Student: The target is a CBS domain-containing protein from the TACK group: MLRIIDIAVREVKTIEEEETVMKAADIMSQYNIGCLVVTKDGKPTGIITERDLLKRVIVPCLDPRTTKVSKVMSKPLIYGDPDMDLVYAAKFMINHNIKRLPIIDNGKLVGIVTFTDILRTLPEVVKNLEDLLVIGKLHPRFKKLLRR

The starting minibinder is: MKETKEEKEKRIKELREVTREATEYFLENFEKLKKSLYKGEFISEEMELLLLLVAKKLFLDKAKELFPEDYEVIKEVAEEVFDEFEEKLKKENQ

Predicted starting complex, target first:
């Protein structure tokens, strides 16, 4: 019933493939966000995250002022369509081990949804499930593993 | 520092057994919670699957937080248990 477009963030920050990773970092910092959808001539082609910057720019000591987003971005873009229901989307994101799902409608980026956004549709359930997972309520044998 | 092959096999066997028990325990409590929250209300099969996926994600996130070195074994076993549970739900709705 509920579709991913119904809960998606519609204002998605993007960056062109040819821009520098320094500019990507500036945008992430300015908007306090951890990822950008990467575009080529306005069309979505990939994603670049703070983790990508750490692993693929900082660790190998690449110059962020000259390194292009296209060199270090995650590709191909894994995405959903607007009509994808929440259950399917949750399963899809788990199976692909992704935290963020861009939404593409006829080749156009129209939004992005995170697994956290899905959790927010069920706040009472999430709160109670988290309470079941506090250390004191874990299975006794599981708690023994914590003690070593 | 160095585990023998026998010690490792025993540890992994115990870890798998404990994980199965812990996951089943969590799912029992999840079912009680679900009944408590939705008492007297119809829950669609789609909503039941969403609740199960959320429960699975939260369980695995906690396991990774608490047992990072053992997480891959825990994940493998827990996913088996969650899959078994999902199959039971589908049979009950037939």

Tutor: All structures and binding outcomes we discuss are computed predictions, not measurements.

Student: With L37→F + F67→Y in the binder, is binding tightened or loosened?

Tutor: Greatly loosened, the prediction says. In the starting design, our first template, the binder's L37 on helix 1 rests against the target's E124 and V125, and its loop residue F67 against F142, L145 and L146. This candidate has no reliable bound structure. Extra bulk at 37 or a hydroxyl among nonpolar neighbours at 67 could be responsible.

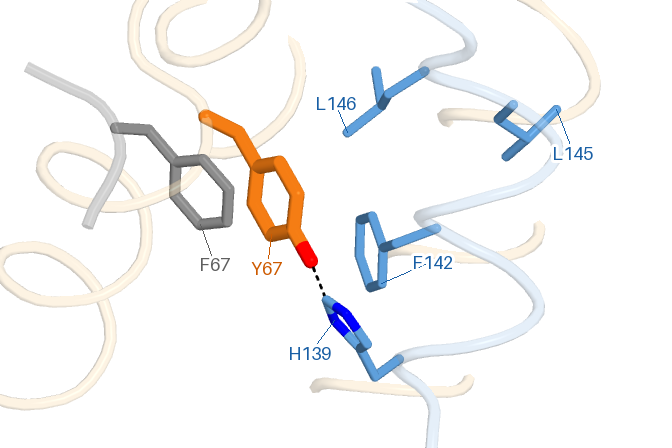
F67→Y beside H139, F142, L145 and L146, with the old side chain gray, the new one orange and target residues blue. These views use one predicted model apiece and draw its polar contacts as dashes; the text counts only contacts that most of the models share.

Student: Would L33→I + L51→W disrupt binding?

Tutor: Yes, severe disruption is predicted. The binder's L33 on helix 1 meets the target's N128, L129 and L132, while L51 on helix 2 meets L122 and V125. The candidate cannot be placed with confidence. Tryptophan may be too large for that space, though this pair alone cannot assign blame.

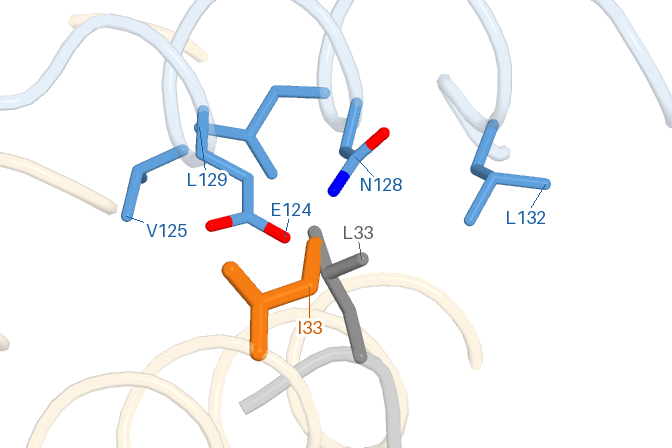
L33→I near the target's E124, V125, N128, L129 and L132.

Student: Tell me whether L33→I alone gains or loses affinity.

Tutor: It gains predicted affinity and becomes the template. I33 keeps the target's N128 and L132 but lets go of L129, as does the binder's A55, while the binder's E21 settles against R141. These contacts don't readily explain the gain. The result does implicate L51→W in the previous failure.

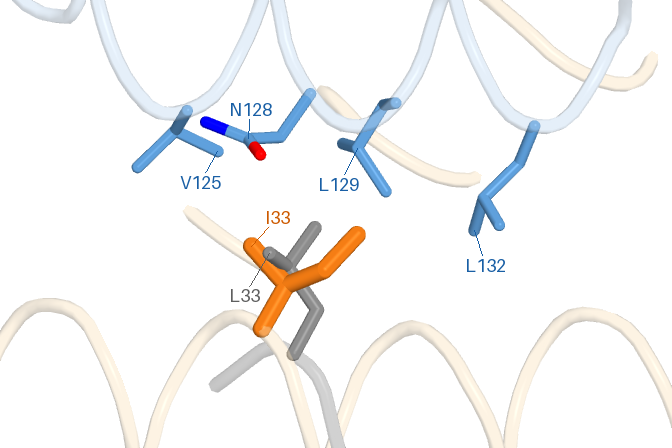
L33→I with the target's V125, N128, L129 and L132.

Student: Say whether R11→Q + E21→Y + A22→D hurts or helps binding.

Tutor: It hurts, as modelled, so the template stays. All three lie on helix 1. Q11 removes a positive charge near the target's R148. Y21 hydrogen-bonds to H139 but gives up glutamate's salt bridge with R141. D22 still touches H139 and F142, adding a hydrogen bond to the F142 backbone. Those bonds may not repay the lost bridge and the cost of putting a charge against an aromatic ring.

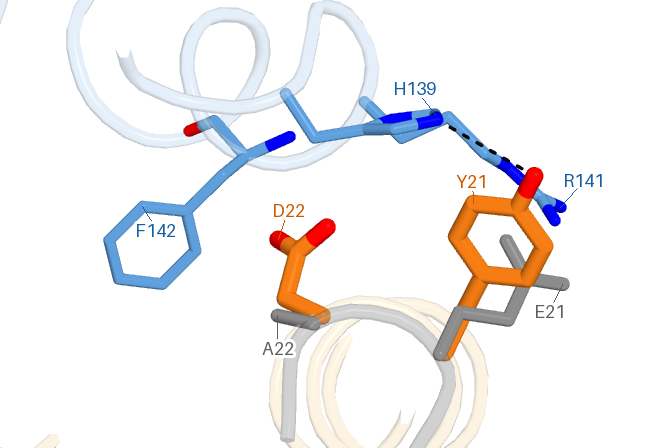
A22→D and E21→Y beside the target's H139, R141 and F142.

Student: How does E46→L + L58→I affect recognition of the target?

Tutor: Predicted recognition suffers badly, and no dependable pose emerges. On helix 2, the template's E46 touches the target's M1 near the similarly charged D85, and L58 lies against V126 and L129. Removing the repulsion sounds useful, so perhaps isoleucine's branch near the backbone fits poorly at 58, but neither change is isolated.

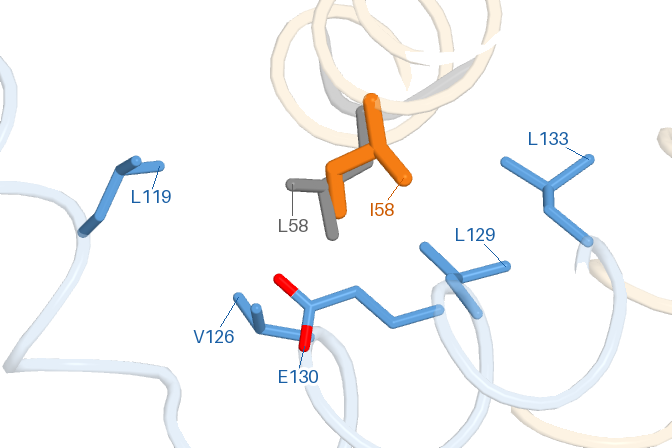
L58→I among the target's L119, V126, L129, E130 and L133.

Student: Does L37→A tighten or loosen binding?

Tutor: It loosens it sharply in the prediction, leaving no convincing complex. Alanine is probably too short to cover the target's E124 and V125 as leucine does. Because this is a single change, it shows how much the template depends on that side chain.

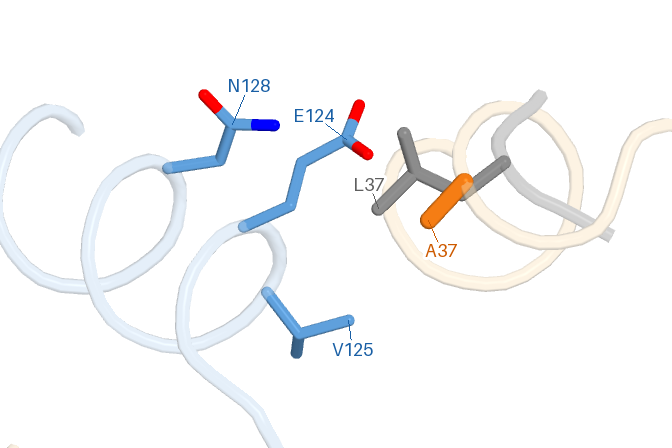
L37→A opposite the target's E124, V125 and N128.

Student: Would K57→Y + L58→E + F67→N disrupt binding?

Tutor: Yes, drastically, with no credible bound arrangement predicted. The template's K57 lies along the target's I94 and F115, presumably using its hydrocarbon stem. L58 and F67 both cover nonpolar patches, where glutamate and asparagine would probably shed water without finding polar partners. Any of the three could contribute.

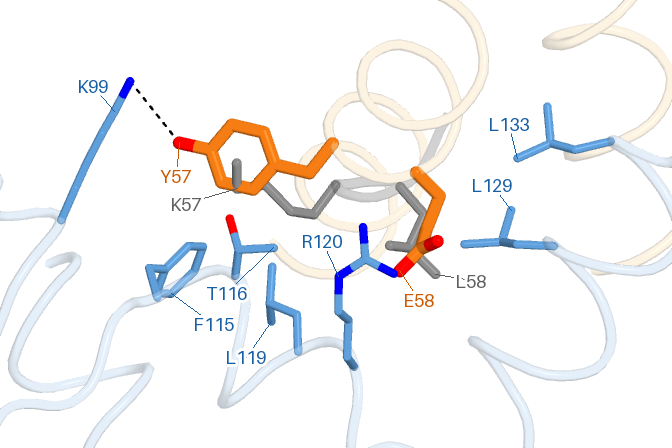
L58→E and K57→Y near target residues including F115, L119, L129 and L133.

Student: Does the E46→D + L51→M candidate gain or lose affinity?

Tutor: It gains, by computation, and both changes enter the template. M51 keeps leucine's partners, the target's L122 and V125, and the binder's A55 regains L129. D46 draws back from M1 but stays near D85, so that repulsion persists, and the binder's D70 loses a salt bridge with R148. Flexible methionine may fit where rigid tryptophan apparently cannot, although the credit could belong to either change.

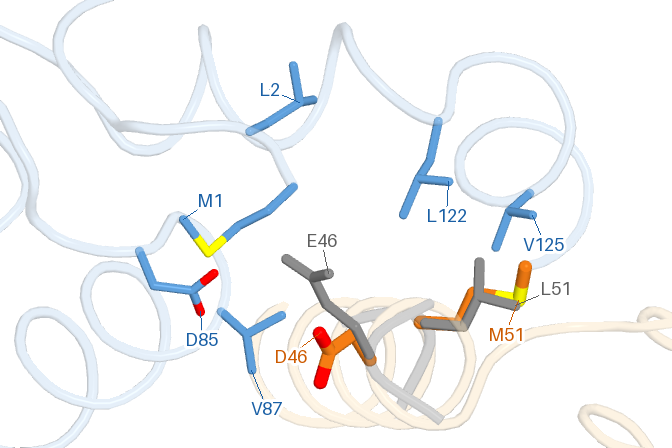
E46→D and L51→M with target residues including M1, D85, L122 and V125.

Student: Does Y25→W hurt or help?

Tutor: Neither, as far as the prediction shows, so Y25 stays. On helix 1, tyrosine touches the target's H139, while tryptophan also reaches L132, K137 and L138. Elsewhere, the binder's L58 picks up E130, but E21 loses H139 and A55 loses L129. There seems to be room for a larger ring, with no net reward.

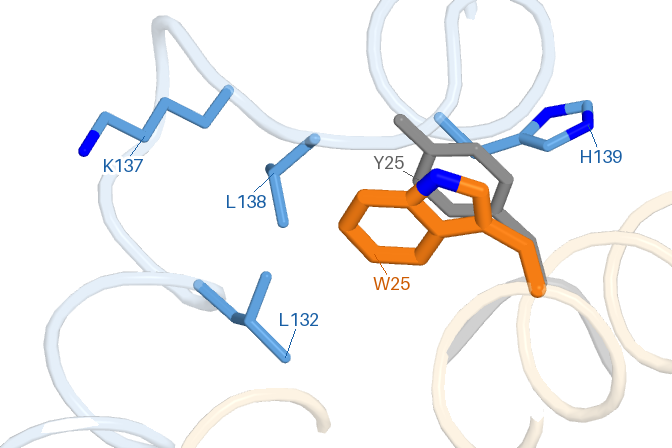
Y25→W against the target's L132, K137, L138 and H139.

Student: Help me understand what M51→R + K57→Y + L58→E does to recognition.

Tutor: Modelled recognition suffers heavily, and the pose is uncertain. The changes put charges where M51 meets the target's L122 and V125 and where L58 meets V126 and L129, plus a ring where K57 meets I94 and F115. Burying charge is a plausible cause. Still, both candidates with L58→E also carry K57→Y, so their effects remain entangled.

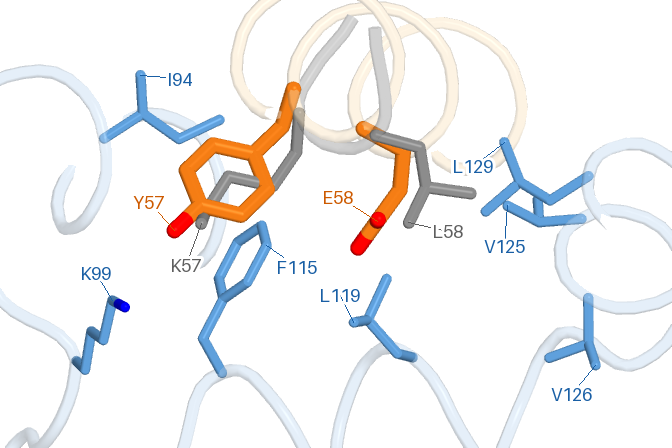
L58→E and K57→Y near target residues including I94, F115, V126 and L129.

Student: With E41→K + K56→Y + F59→Y, is binding tighter or looser?

Tutor: Tighter, by the look of the prediction, and all three carry forward. Loop position 41 makes no lasting target contact either way. On helix 2, K56 only grazes the target's I94, whereas Y56 rests its ring against it. Y59 brushes L133 and F142, touching the latter more lightly than F59 does. Covering I94 is an appealing explanation, but it is not tested separately.

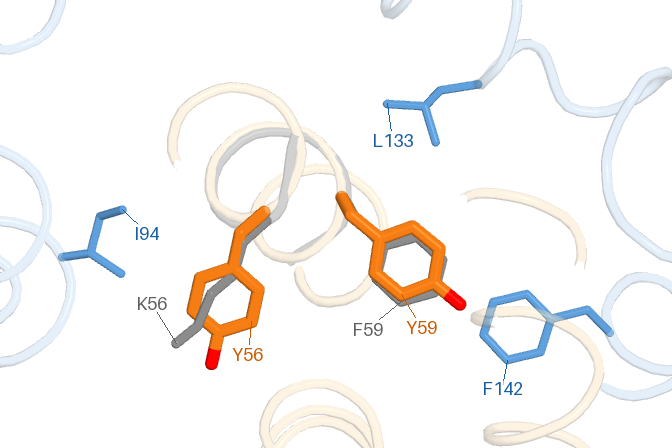
F59→Y and K56→Y with the target's I94, L133 and F142.

Student: Would E14→W + F67→T disrupt binding?

Tutor: Yes, the expected loss is large, with no trustworthy pose. The change on helix 1 removes E14's salt bridge with the target's R148, and threonine is probably too small to span F142, L145 and L146 as F67 does. Every candidate replacing F67 has fared very poorly, though always with other changes present.

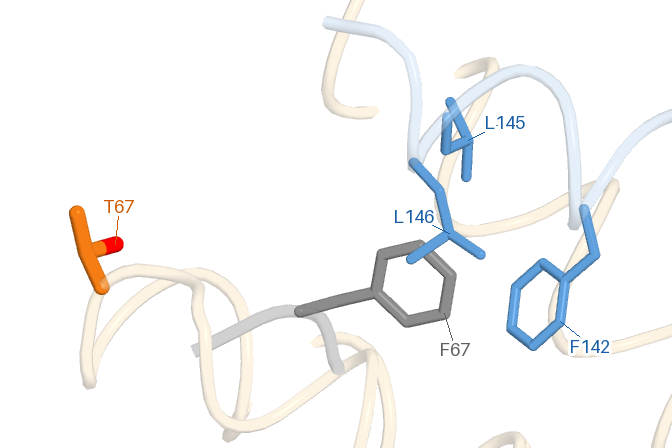
F67→T laid onto the earlier design's pose, beside the target's F142, L145 and L146.

Student: Tell me whether V18→I + E86→Q gains or loses affinity.

Tutor: It gains predicted affinity, giving a new template. On helix 1, I18 keeps the target's R141 and F142 and extends to L145, plausibly thanks to its extra carbon. On helix 3, Q86 gives up the salt bridge with K91 and finds no regular partner. Helix 2 adjusts too: the binder's M47, L49 and L53 pick up L122, V87 and A90 respectively, while V54 leaves L122 and D46 is no longer close to D85. Either change might drive the gain.

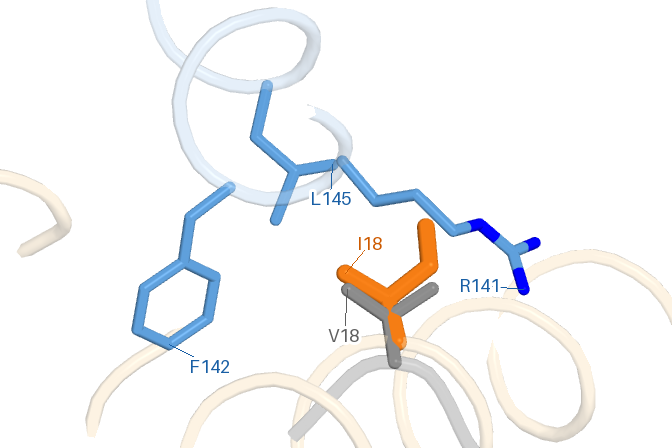
V18→I beside the target's R141, F142 and L145.

Student: Say whether A22→E + I33→T + L58→F hurts or helps.

Tutor: It hurts predicted binding a great deal. E22 trades the target's H139 for L138 and brings a charge against F142. T33 keeps N128 but loses L132. F58 adds L133 to leucine's L119, V126 and L129, yet the binder's N29, L37 and Y59 lose L132, V125 and F142 respectively. Despite some new contacts, the added bulk and polarity may unsettle the fit.

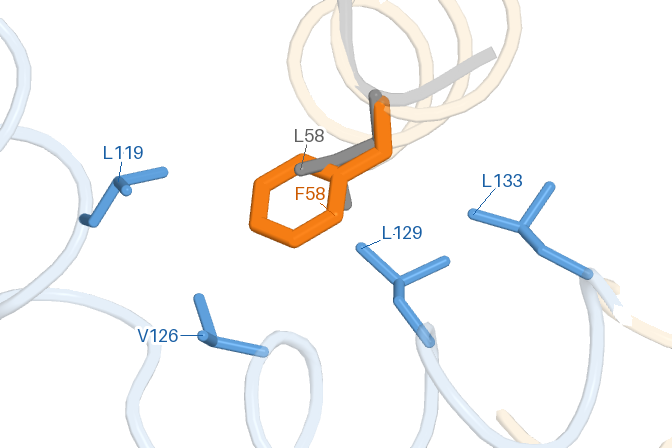
L58→F among the target's L119, V126, L129 and L133.

Student: What is the effect of A22→E + F26→L + D46→H on recognition?

Tutor: Recognition is computed to suffer greatly. E22 keeps the target's F142 but loses H139. On helix 1, F26 spans L129, L132 and L133, whereas L26 reaches only L132. H46 sits more firmly on M1 and V87 than aspartate does, but the binder's Y25, M47 and Y59 each lose a contact. I suspect the smaller side chain at 26 and the charge at 22, without being able to separate them.

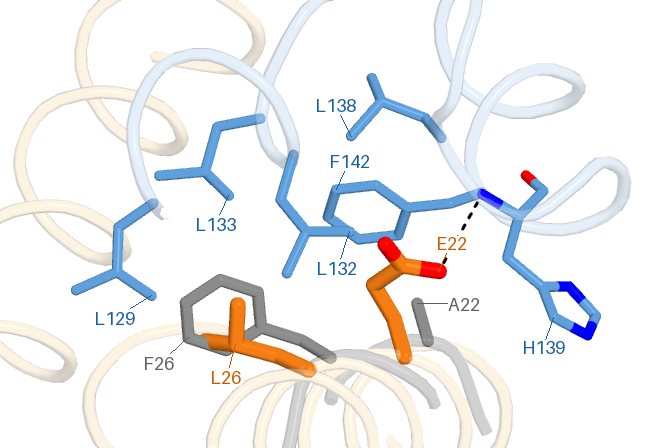
A22→E and F26→L near the target's L129, L132, L133, L138, H139 and F142.

Student: With E21→N + K62→Y, is binding tightened or loosened?

Tutor: Much loosened, in the model, so neither is kept. N21 still touches the target's R141 but cannot form a salt bridge. On helix 2, Y62 adds L138 to lysine's contact with L133, while the binder's L66 loses I135. The missing bridge may matter, as it may with E21→Y, but the new ring could also disturb its neighbours.

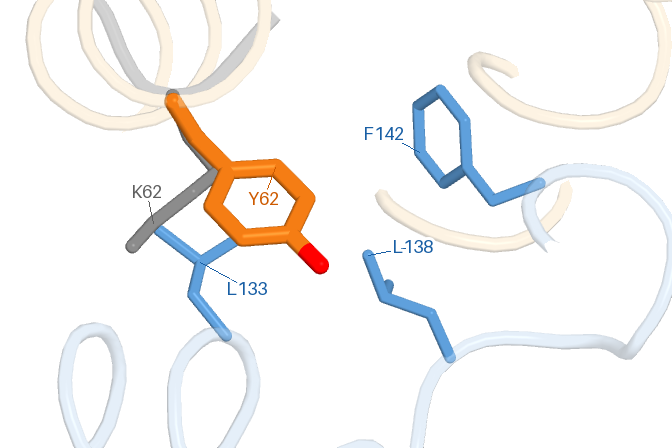
K62→Y beside the target's L133, L138 and F142.

Student: Which design comes out best overall?

Tutor: The template carrying V18→I + L33→I + E41→K + E46→D + L51→M + K56→Y + F59→Y + E86→Q. It is predicted to bind far better than the starting design, with a confidently modelled interface.

Its sequence is: MKETKEEKEKRIKELREITREATEYFLENFEKIKKSLYKGKFISEDMELLMLLVAYKLYLDKAKELFPEDYEVIKEVAEEVFDEFQEKLKKENQ

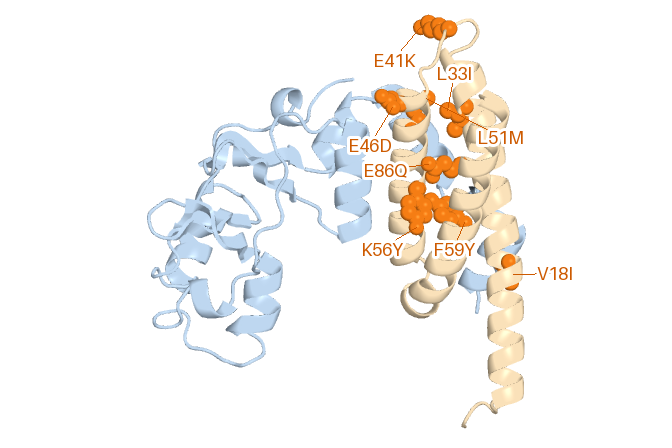
The final complex, with the target pale blue, the binder pale orange and side chains that differ from the start as orange spheres.

Student: What does this target want from a binder?

Tutor: The predictions favor close-fitting nonpolar side chains along helices 1 and 2. Binder L37, over the target's E124 and V125, has the most direct support, along with isoleucine at 33 against N128 and L132. Evidence from combined changes favors F26 and L58 around the target's L129, flexible M51 at L122 and V125, I18 and F67 around F142 and L145, and Y56 on I94. At the edge, they favor keeping acidic E21 paired with R141, while position 25 accepts tyrosine or tryptophan.

They argue against shrinking L37 and, less directly, against shrinking F26 or F67, putting tryptophan at 51, replacing small A22 with an acid, or burying charge at 51 or 58. A side chain that reaches more target residues does not necessarily improve predicted binding.